A helical minibinder against Glutamicibacter gluconokinase

The starting design is a 72-residue minibinder that lays its second and third helices against gluconokinase from Glutamicibacter, at a site where the enzyme's two chain ends lie beside strands and loops. Nothing here has been tested at the bench: the structures and all effects on binding come from computation.

Target sequence: MSELVPAIIVMGVSGSGKTTIGQMLADELNRQFIDGDSLHPESNKQKMAAGEALNDQDREPWLKVIGQKLAEGTSQGEPLVIACSALKRSYRDLIRSLEPSTIFVHLAGVPTVIRDRMNARSHEYMPSSLLDSQLATLELPTADEAVLTADISKSPQDIVRQLVVDLGVAHFA

Starting design: DPEELFKELFEELLPKLSEEQQEKMRQKRPVILNIFKVMYAKVRKKTGDPAERRKAQKKFLKEFLKMQVELQ

The predicted pose of the binder on its target:
């Protein structure tokens, strides 16, 4: 039964498919999808537009808004699906502190698969240094975290179908 | 306490599975716990009888694990 599925964060590096998988999963669960990048405070948006990197102090209020959105949806009986890179354990812990029931879906893939997908999707070249920086930042989820890992080499349809099974929905529906 | 009840039930039900299935369910344990907590809260809201609550919560977890094994 999809109503028993908690709030979900779809996480991963840029180009892993967070928005695509997140929207498809939300549709399967009959839930609202939010792209977490839309929730940045204006100061962060200005910093990014100026080409400046965000630090953890910049991210903290953004991550709090994400966690608060998850908690609000859950309290109203409308758990959300939110796309958020959530690359560091401390980011996931902050979100989890605000909505403890959250399940993270990690869109995982080897660097060559991710790079090929980024290049194929865009007419613009994506530098390997950006992906390398994100992979260097990524702290893989550990066994104590509530995380489902999806292999991005599979089709979006197959990824979502397996996620729905792992979340216990397909049999109950 | 939902975490303590979950631990008790999970440890009771897990050995009934094959070794391979047990390892798969252990890897998913934190996810299953979070789903169980949502169900735990909903059952607690719907019935005041503690014995009926525990019976429903155990039945839910049993069927959930069975489904995970069957649907792989």
């Amino acid at each position: 039964m999809s109503e028993l599925v908690p709030a979900i964060i779809v996480m991963g590096v840029s180009g892993s498919g967070k928005t695509t998988i997140g929207q498809m999963l939300a549709d399967e669960l009959n839930r609202q999808f939010i792209d977490g990048d839309s929730l940045h405070p204006e100061s962060n948006k200005q910093k990014m537009a100026a080409g400046e990197a965000l630090n953890d102090q910049d991210r903290e209020p953004w991550l709090k808004v994400i966690g608060q959105k998850l908690a609000e949806g859950t309290s109203q009986g409308e758990p959300l699906v939110i796309a958020c890179s959530a690359l560091k354990r401390s980011y996931r812990d902050l979100i989890r502190s605000l909505e403890p029931s959250t399940i993270f879906v990690h869109l995982a893939g080897v660097p060559t698969v991710i790079r090929d997908r980024m290049n194929a999707r865009s007419h613009e070249y994506m530098p390997s240094s950006l992906l390398d920086s994100q992979l260097a930042t990524l702290e893989l989820p550990t066994a104590d975290e509530a995380v489902l890992t999806a292999d991005i080499s599979k089709s979006p349809q197959d990824i979502v179908r397996q996620l729905v099974v792992d979340l216990g929905v397909a049999h109950f529906a | 306490d939902p975490e303590e009840l979950f631990k008790e039930l999970f440890e009771e039900l897990l050995p009934k599975l094959s070794e391979e299935q047990q390892e798969k369910m252990r890897q998913k344990r934190p996810v299953i716990l979070n789903i169980f907590k949502v169900m735990y809260a909903k059952v607690r809201k719907k019935t005041g009888d503690p014995a009926e609550r525990r019976k429903a919560q155990k039945k839910f977890l049993k069927e959930f694990l069975k489904m995970q094994v069957e649907l792989q």

Along the binder's second helix, Val31, Ile35 and Val38 cover a nonpolar stretch of the target that includes Leu4, Pro6, Ile103, Leu148 and Leu167. On the same helix, Lys28 forms a salt bridge with target Asp166, and Asn34 hydrogen-bonds to the target backbone. The third helix follows the target's C-terminal segment, with binder Phe64 resting on Leu167 and Gly168. Each new design is made from, and compared with, the working design, which is initially this one.

The first substitution, E70N, replaces a third-helix glutamate that has no lasting contact with the target. The design underperforms by a wide margin in silico, and no reliable bound arrangement emerges. The contacts do not explain this, although asparagine's weaker preference for helices may contribute.

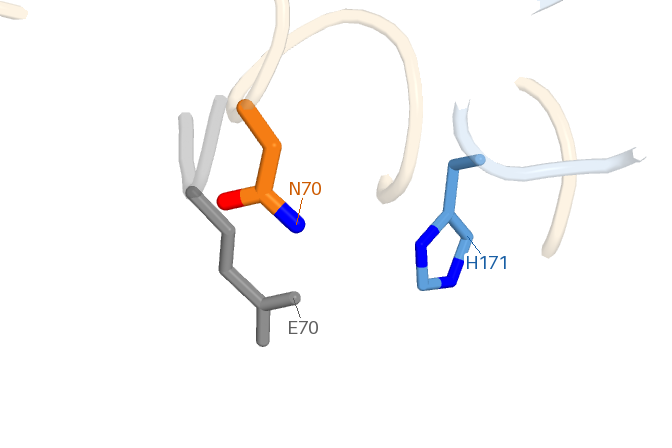
E70N overlaid on the earlier design's pose near target His171, with the old side chain gray, the new one orange and the target blue. Only one of the repeated predictions is pictured each time, with dashes for its possible hydrogen bonds; the text goes by what most predictions agree on, which may be fewer bonds.

I35V shortens a second-helix side chain that lies against target Pro6, Ile103 and Leu167. It is predicted to be strongly deleterious. Valine keeps only Pro6, while binder Asn34 now touches Ile103. With one carbon fewer, the side chain probably cannot span this hydrophobic patch.

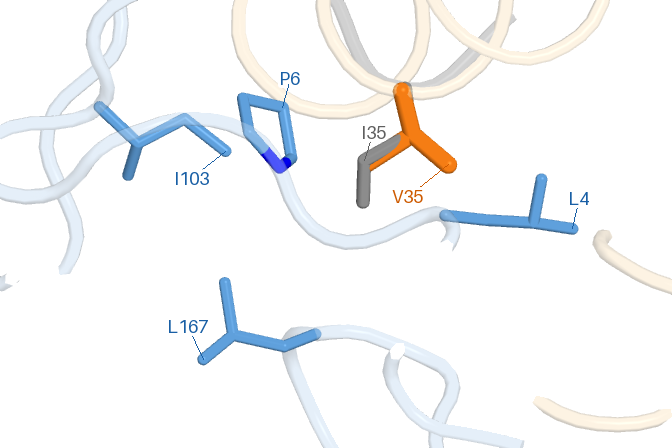
I35V with target Leu4, Pro6, Ile103 and Leu167.

N34F and M67Y are introduced together. Binder Asn34 hydrogen-bonds to the backbone of target Ser101 and Thr102, while Met67, on the third helix, rests against target Gly168 and His171. The calculation heavily disfavors the pair and cannot place the binder with confidence. Either ring might be too bulky for its site, but their effects cannot be separated.

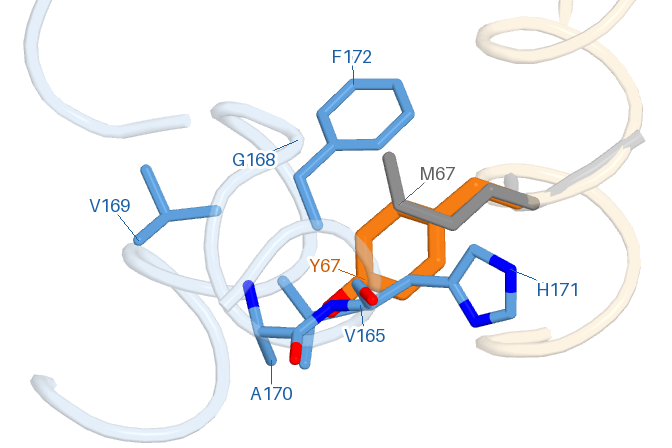
M67Y overlaid on the earlier pose, beside target residues 165 and 168 to 172.

I35L puts an isomer in place of the isoleucine that bridges target Pro6, Ile103 and Leu167. The modelled interface deteriorates sharply. Leucine reaches Pro6 and Ile103 but misses Leu167. On the third helix, binder Phe64 also loses Leu167, and Gln68 no longer leans on target Asp166. Since the volume is unchanged, the position of the branch appears to matter.

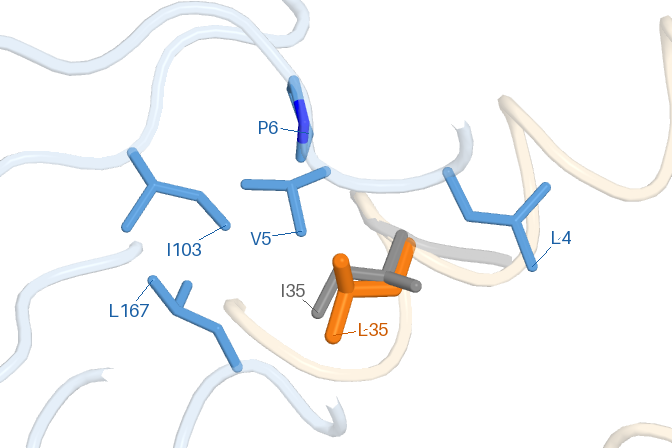
I35L among target Leu4, Pro6, Ile103 and Leu167.

The next design combines Q68H and E70Y on the third helix. Binder Gln68 hydrogen-bonds to the backbone of target Val165 and touches Asp166, whereas Glu70 has no steady partner. The combination is expected to reduce affinity greatly, and its binding mode is uncertain. Replacing Glu70 was costly before, so the histidine cannot be singled out.

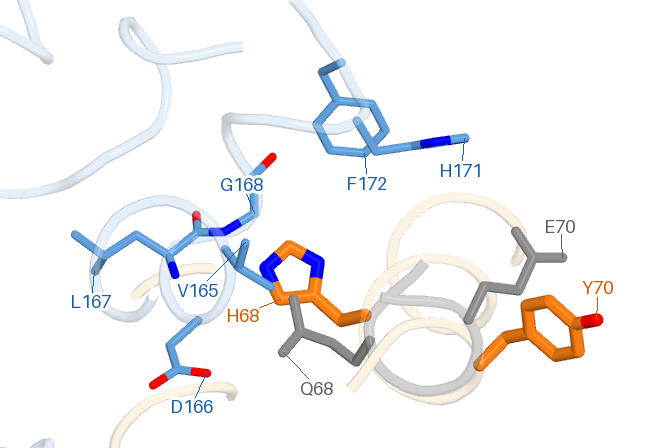
Q68H and E70Y overlaid on the earlier pose, near target residues 165 to 168, His171 and Phe172.

M67H and L71N change two nonpolar residues toward the end of the third helix, Met67 lying on target Gly168 and His171, and Leu71 on target Val165. This design outperforms the start in silico and becomes the working design. His67 contacts target Val165, Gly168 and Ala170 and hydrogen-bonds to the backbone of Val169, while Asn71 stays on Val165. A polar ring plausibly suits the exposed backbone of this loop, though neither substitution is tested alone.

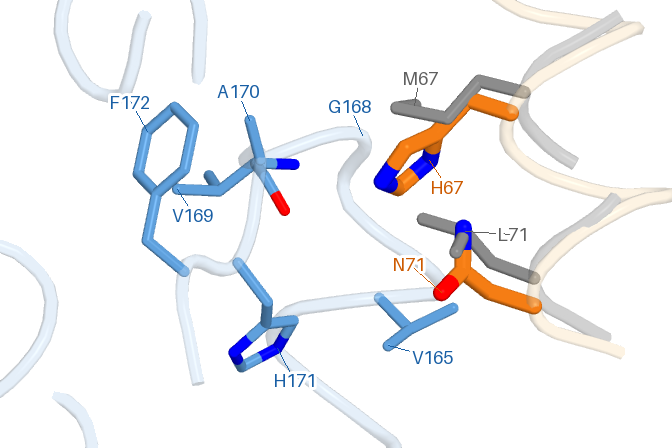
M67H and L71N with target Val165 and the loop from Gly168 to Phe172.

K42R exchanges one positive side chain for another on the second helix, where the lysine lies against target Leu4. The calculation strongly disfavors it and yields no dependable complex. Nothing in the contacts accounts for so large a response to so conservative a change.

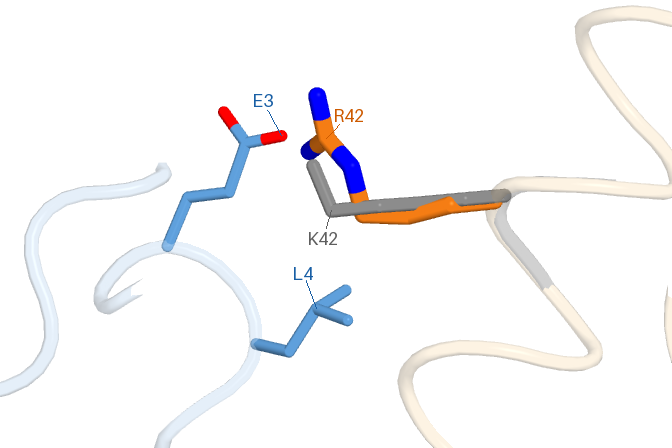
K42R overlaid on the earlier pose, beside target Glu3 and Leu4.

Q68F places an aromatic ring where glutamine bonds to the backbone of target Val165 and touches Asp166. It is predicted to be deleterious, and the glutamine stays. Phenylalanine keeps the Asp166 contact but cannot make the hydrogen bond, and binder His67 bonds to Val165 instead. A large, rigid, nonpolar ring may fit poorly beside the aspartate.

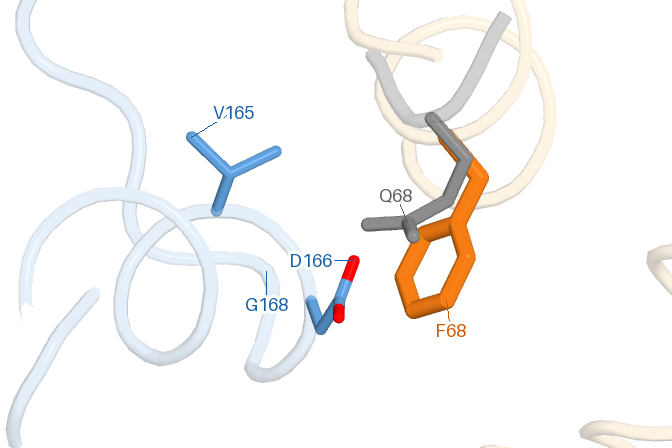
Q68F with target Val165, Asp166 and Gly168.

M39K puts a charge on the second helix, in place of a methionine that touches target Leu4. The substitution is expected to enhance affinity and joins His67 and Asn71 in the working design. Lysine still lies on Leu4 and finds no new partner, so the contacts leave the gain unexplained. One possibility is that its hydrocarbon stem preserves the packing while its charged tip suits the solvent better than methionine does.

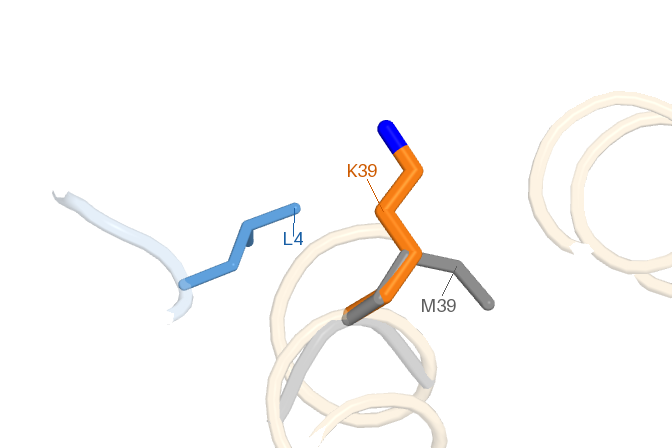
M39K beside target Leu4.

Q68L offers an aliphatic replacement for the glutamine that engages target Val165 and Asp166. The predicted effect is neutral, and it is not adopted. Leucine touches Asp166, binder His67 again bonds to the Val165 backbone, and binder Asn34 gains contact with target Ile103. The glutamine's hydrogen bond thus seems dispensable here, suggesting that phenylalanine's difficulty lies more in its size or shape.

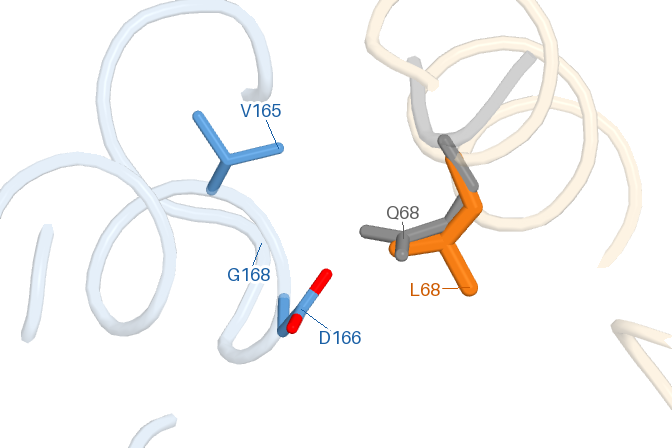
Q68L with target Val165, Asp166 and Gly168.

F60L trims a third-helix ring that, in the working design, rests on target Leu4. The modelled interface becomes far poorer. Leucine makes no sustained contact, and the losses extend along the helix: binder Phe64 leaves target Leu167 and Gly168, and Gln68 gives up its bond to target Val165. The ring probably helps seat the whole helix.

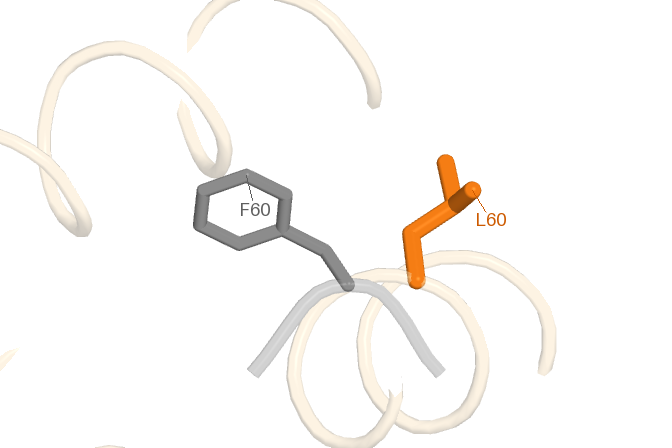
F60L with the old binder overlaid on the new pose and no target residue near enough to draw.

V31I and H67R enlarge a residue on each interface helix. Val31 nestles against target Ile103, Ala146, Val147 and Leu148, while His67 touches target Gly168 and bonds to the Val169 backbone. The design underperforms badly in silico. Ile31 loses Ile103, and Arg67 only grazes target Met1, Gly168 and Ala170, without the hydrogen bond. Binder Phe64 and Gln68 also lose their packing against Leu167 and Asp166, respectively. Either larger side chain could be shifting the binder.

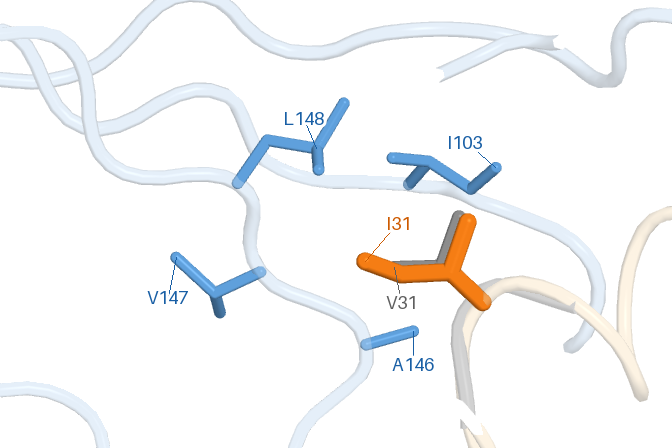
V31I with target Ile103, Ala146, Val147 and Leu148.

P30A and K39A reduce two second-helix residues to alanine. Pro30 lies along target Asp144, Glu145 and Ala146, and Lys39 on target Leu4. The calculation shows no clear preference, so the working design stands. Ala30 retains only Ala146, and Ala39 hardly reaches Leu4. Unless the two effects cancel, these contacts contribute little, and the earlier gain at position 39 may owe more to removing methionine than to adding lysine.

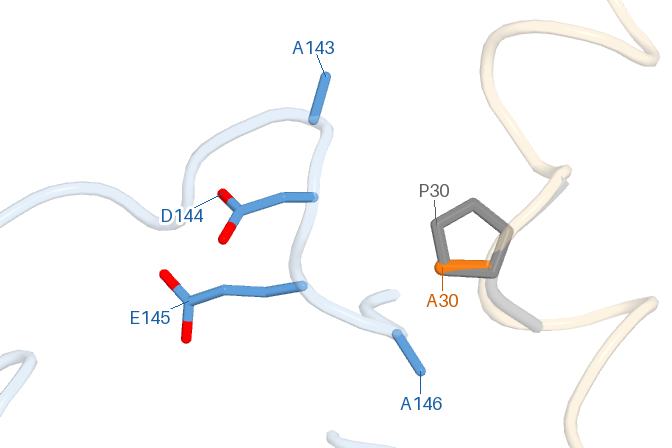
P30A beside the target loop from Ala143 to Ala146.

I35W brings the largest side chain to the position where isoleucine meets target Pro6, Ile103 and Leu167. A steep fall in affinity is predicted, with no trustworthy placement of the binder. The indole probably overfills the space. Smaller, isomeric and larger replacements have now all fared poorly in the model, which points to a close fit around isoleucine.

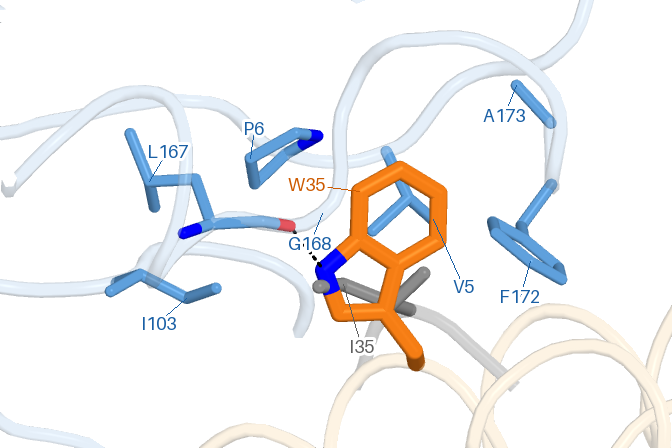
I35W with target Pro6, Ile103, Leu167 and Phe172.

N34V and V38R alter successive turns of the second helix. Asn34 bonds to the backbone of target Ser101 and Thr102, and Val38 covers target Leu4 and Pro6. Together they are predicted to be neutral and are not kept. Val34 trades the hydrogen bonds for packing on target Pro6, Ser101 and Ile103, while binder Ile35 loses Pro6. Arg38 retains the valine's contacts and bonds to the Leu4 backbone, but approaches the like charge of target Arg31. Gains and losses may roughly balance.

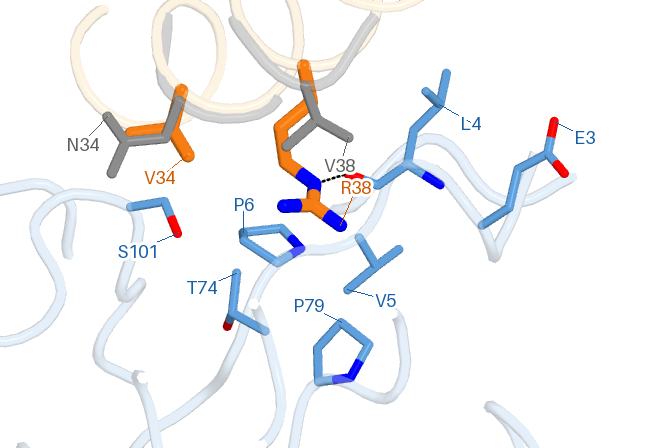
N34V and V38R with target Glu3, Leu4, Pro6 and Ser101.

E63K reverses the charge of a third-helix residue with no persistent target contact. Predicted affinity is essentially unchanged, and the glutamate is retained. The lysine likewise finds no partner, although binder His67 picks up target Ala170. The position probably faces solvent, where either charge is acceptable.

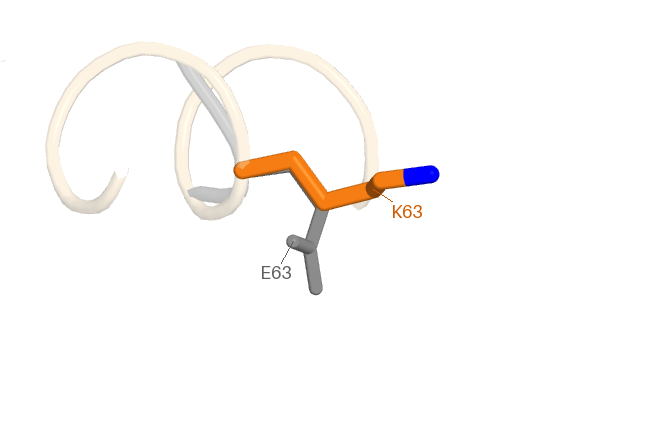
E63K, with no target residue near enough to draw.

K42R is now made with Lys39 present, again replacing the lysine that lies on target Leu4. This time the modelled interface neither improves nor deteriorates appreciably, and Lys42 stays. Arginine keeps Leu4 and adds packing, a backbone hydrogen bond and a salt bridge with target Glu3. Such exposed polar interactions may do little more than replace those with water. The contrast with the earlier K42R design could reflect the neighbor at position 39 or variability in the calculation.

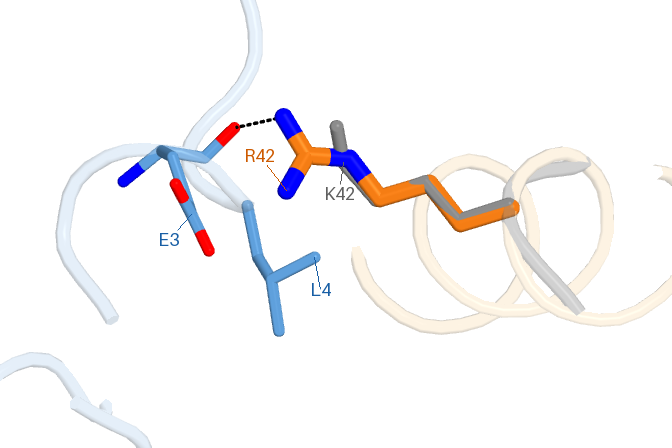
K42R with target Glu3 and Leu4.

S18T adds a methyl group to a binder loop residue that makes no regular contact with the target. The design performs on a par with the working design in silico and is set aside. Threonine also stays clear of the target, which probably explains the indifference.

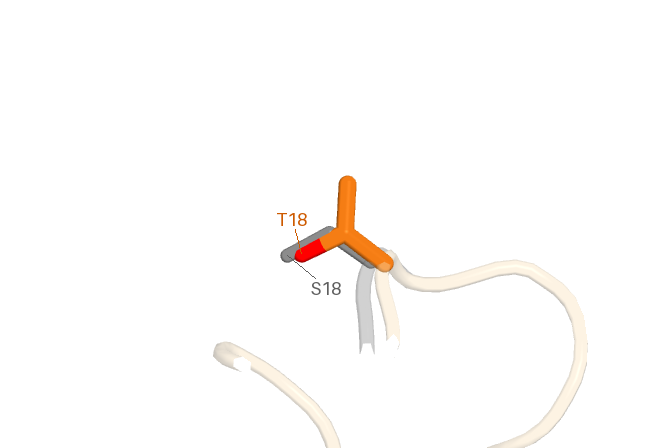
S18T, with no target residue in drawing range.

The best design overall carries M39K, M67H and L71N. It far outperforms the starting design in silico, and its interface is modelled with confidence.

Final design: DPEELFKELFEELLPKLSEEQQEKMRQKRPVILNIFKVKYAKVRKKTGDPAERRKAQKKFLKEFLKHQVENQ

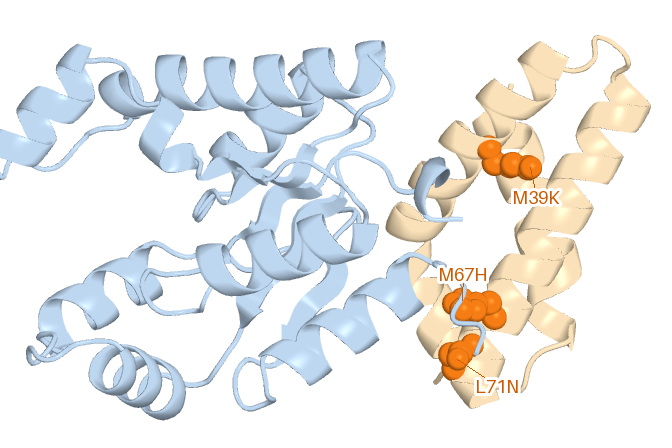
The final complex, with the target pale blue, the binder pale orange and the side chains that differ from the start as orange spheres.

For this target, the predictions favor a closely fitted hydrophobic center. Binder position 35 needs isoleucine's shape to span target Pro6, Ile103 and Leu167, and position 60 needs the reach of phenylalanine to meet target Leu4. Binder Val31 on the target's strands, Phe64 on Leu167 and Gly168, and the salt bridge from Lys28 to target Asp166 persist from the start, though none is varied alone. Toward the edges, the predictions favor polar residues: His67 with Asn71 along the target's Val165 and the loop that follows, and lysine over methionine at 39.

There is more latitude elsewhere on the binder. The model accepts glutamine or leucine at 68, either charge at 63, and the paired changes at 30 and 39 or at 34 and 38. Arginine at 42 brings no predicted advantage despite its salt bridge. The predictions argue against valine, leucine or tryptophan at 35, leucine at 60, phenylalanine at 68, and the bulkier pairs Phe34 with Tyr67 and Ile31 with Arg67. They also favor keeping Glu70, even though it has no steady contact with the target.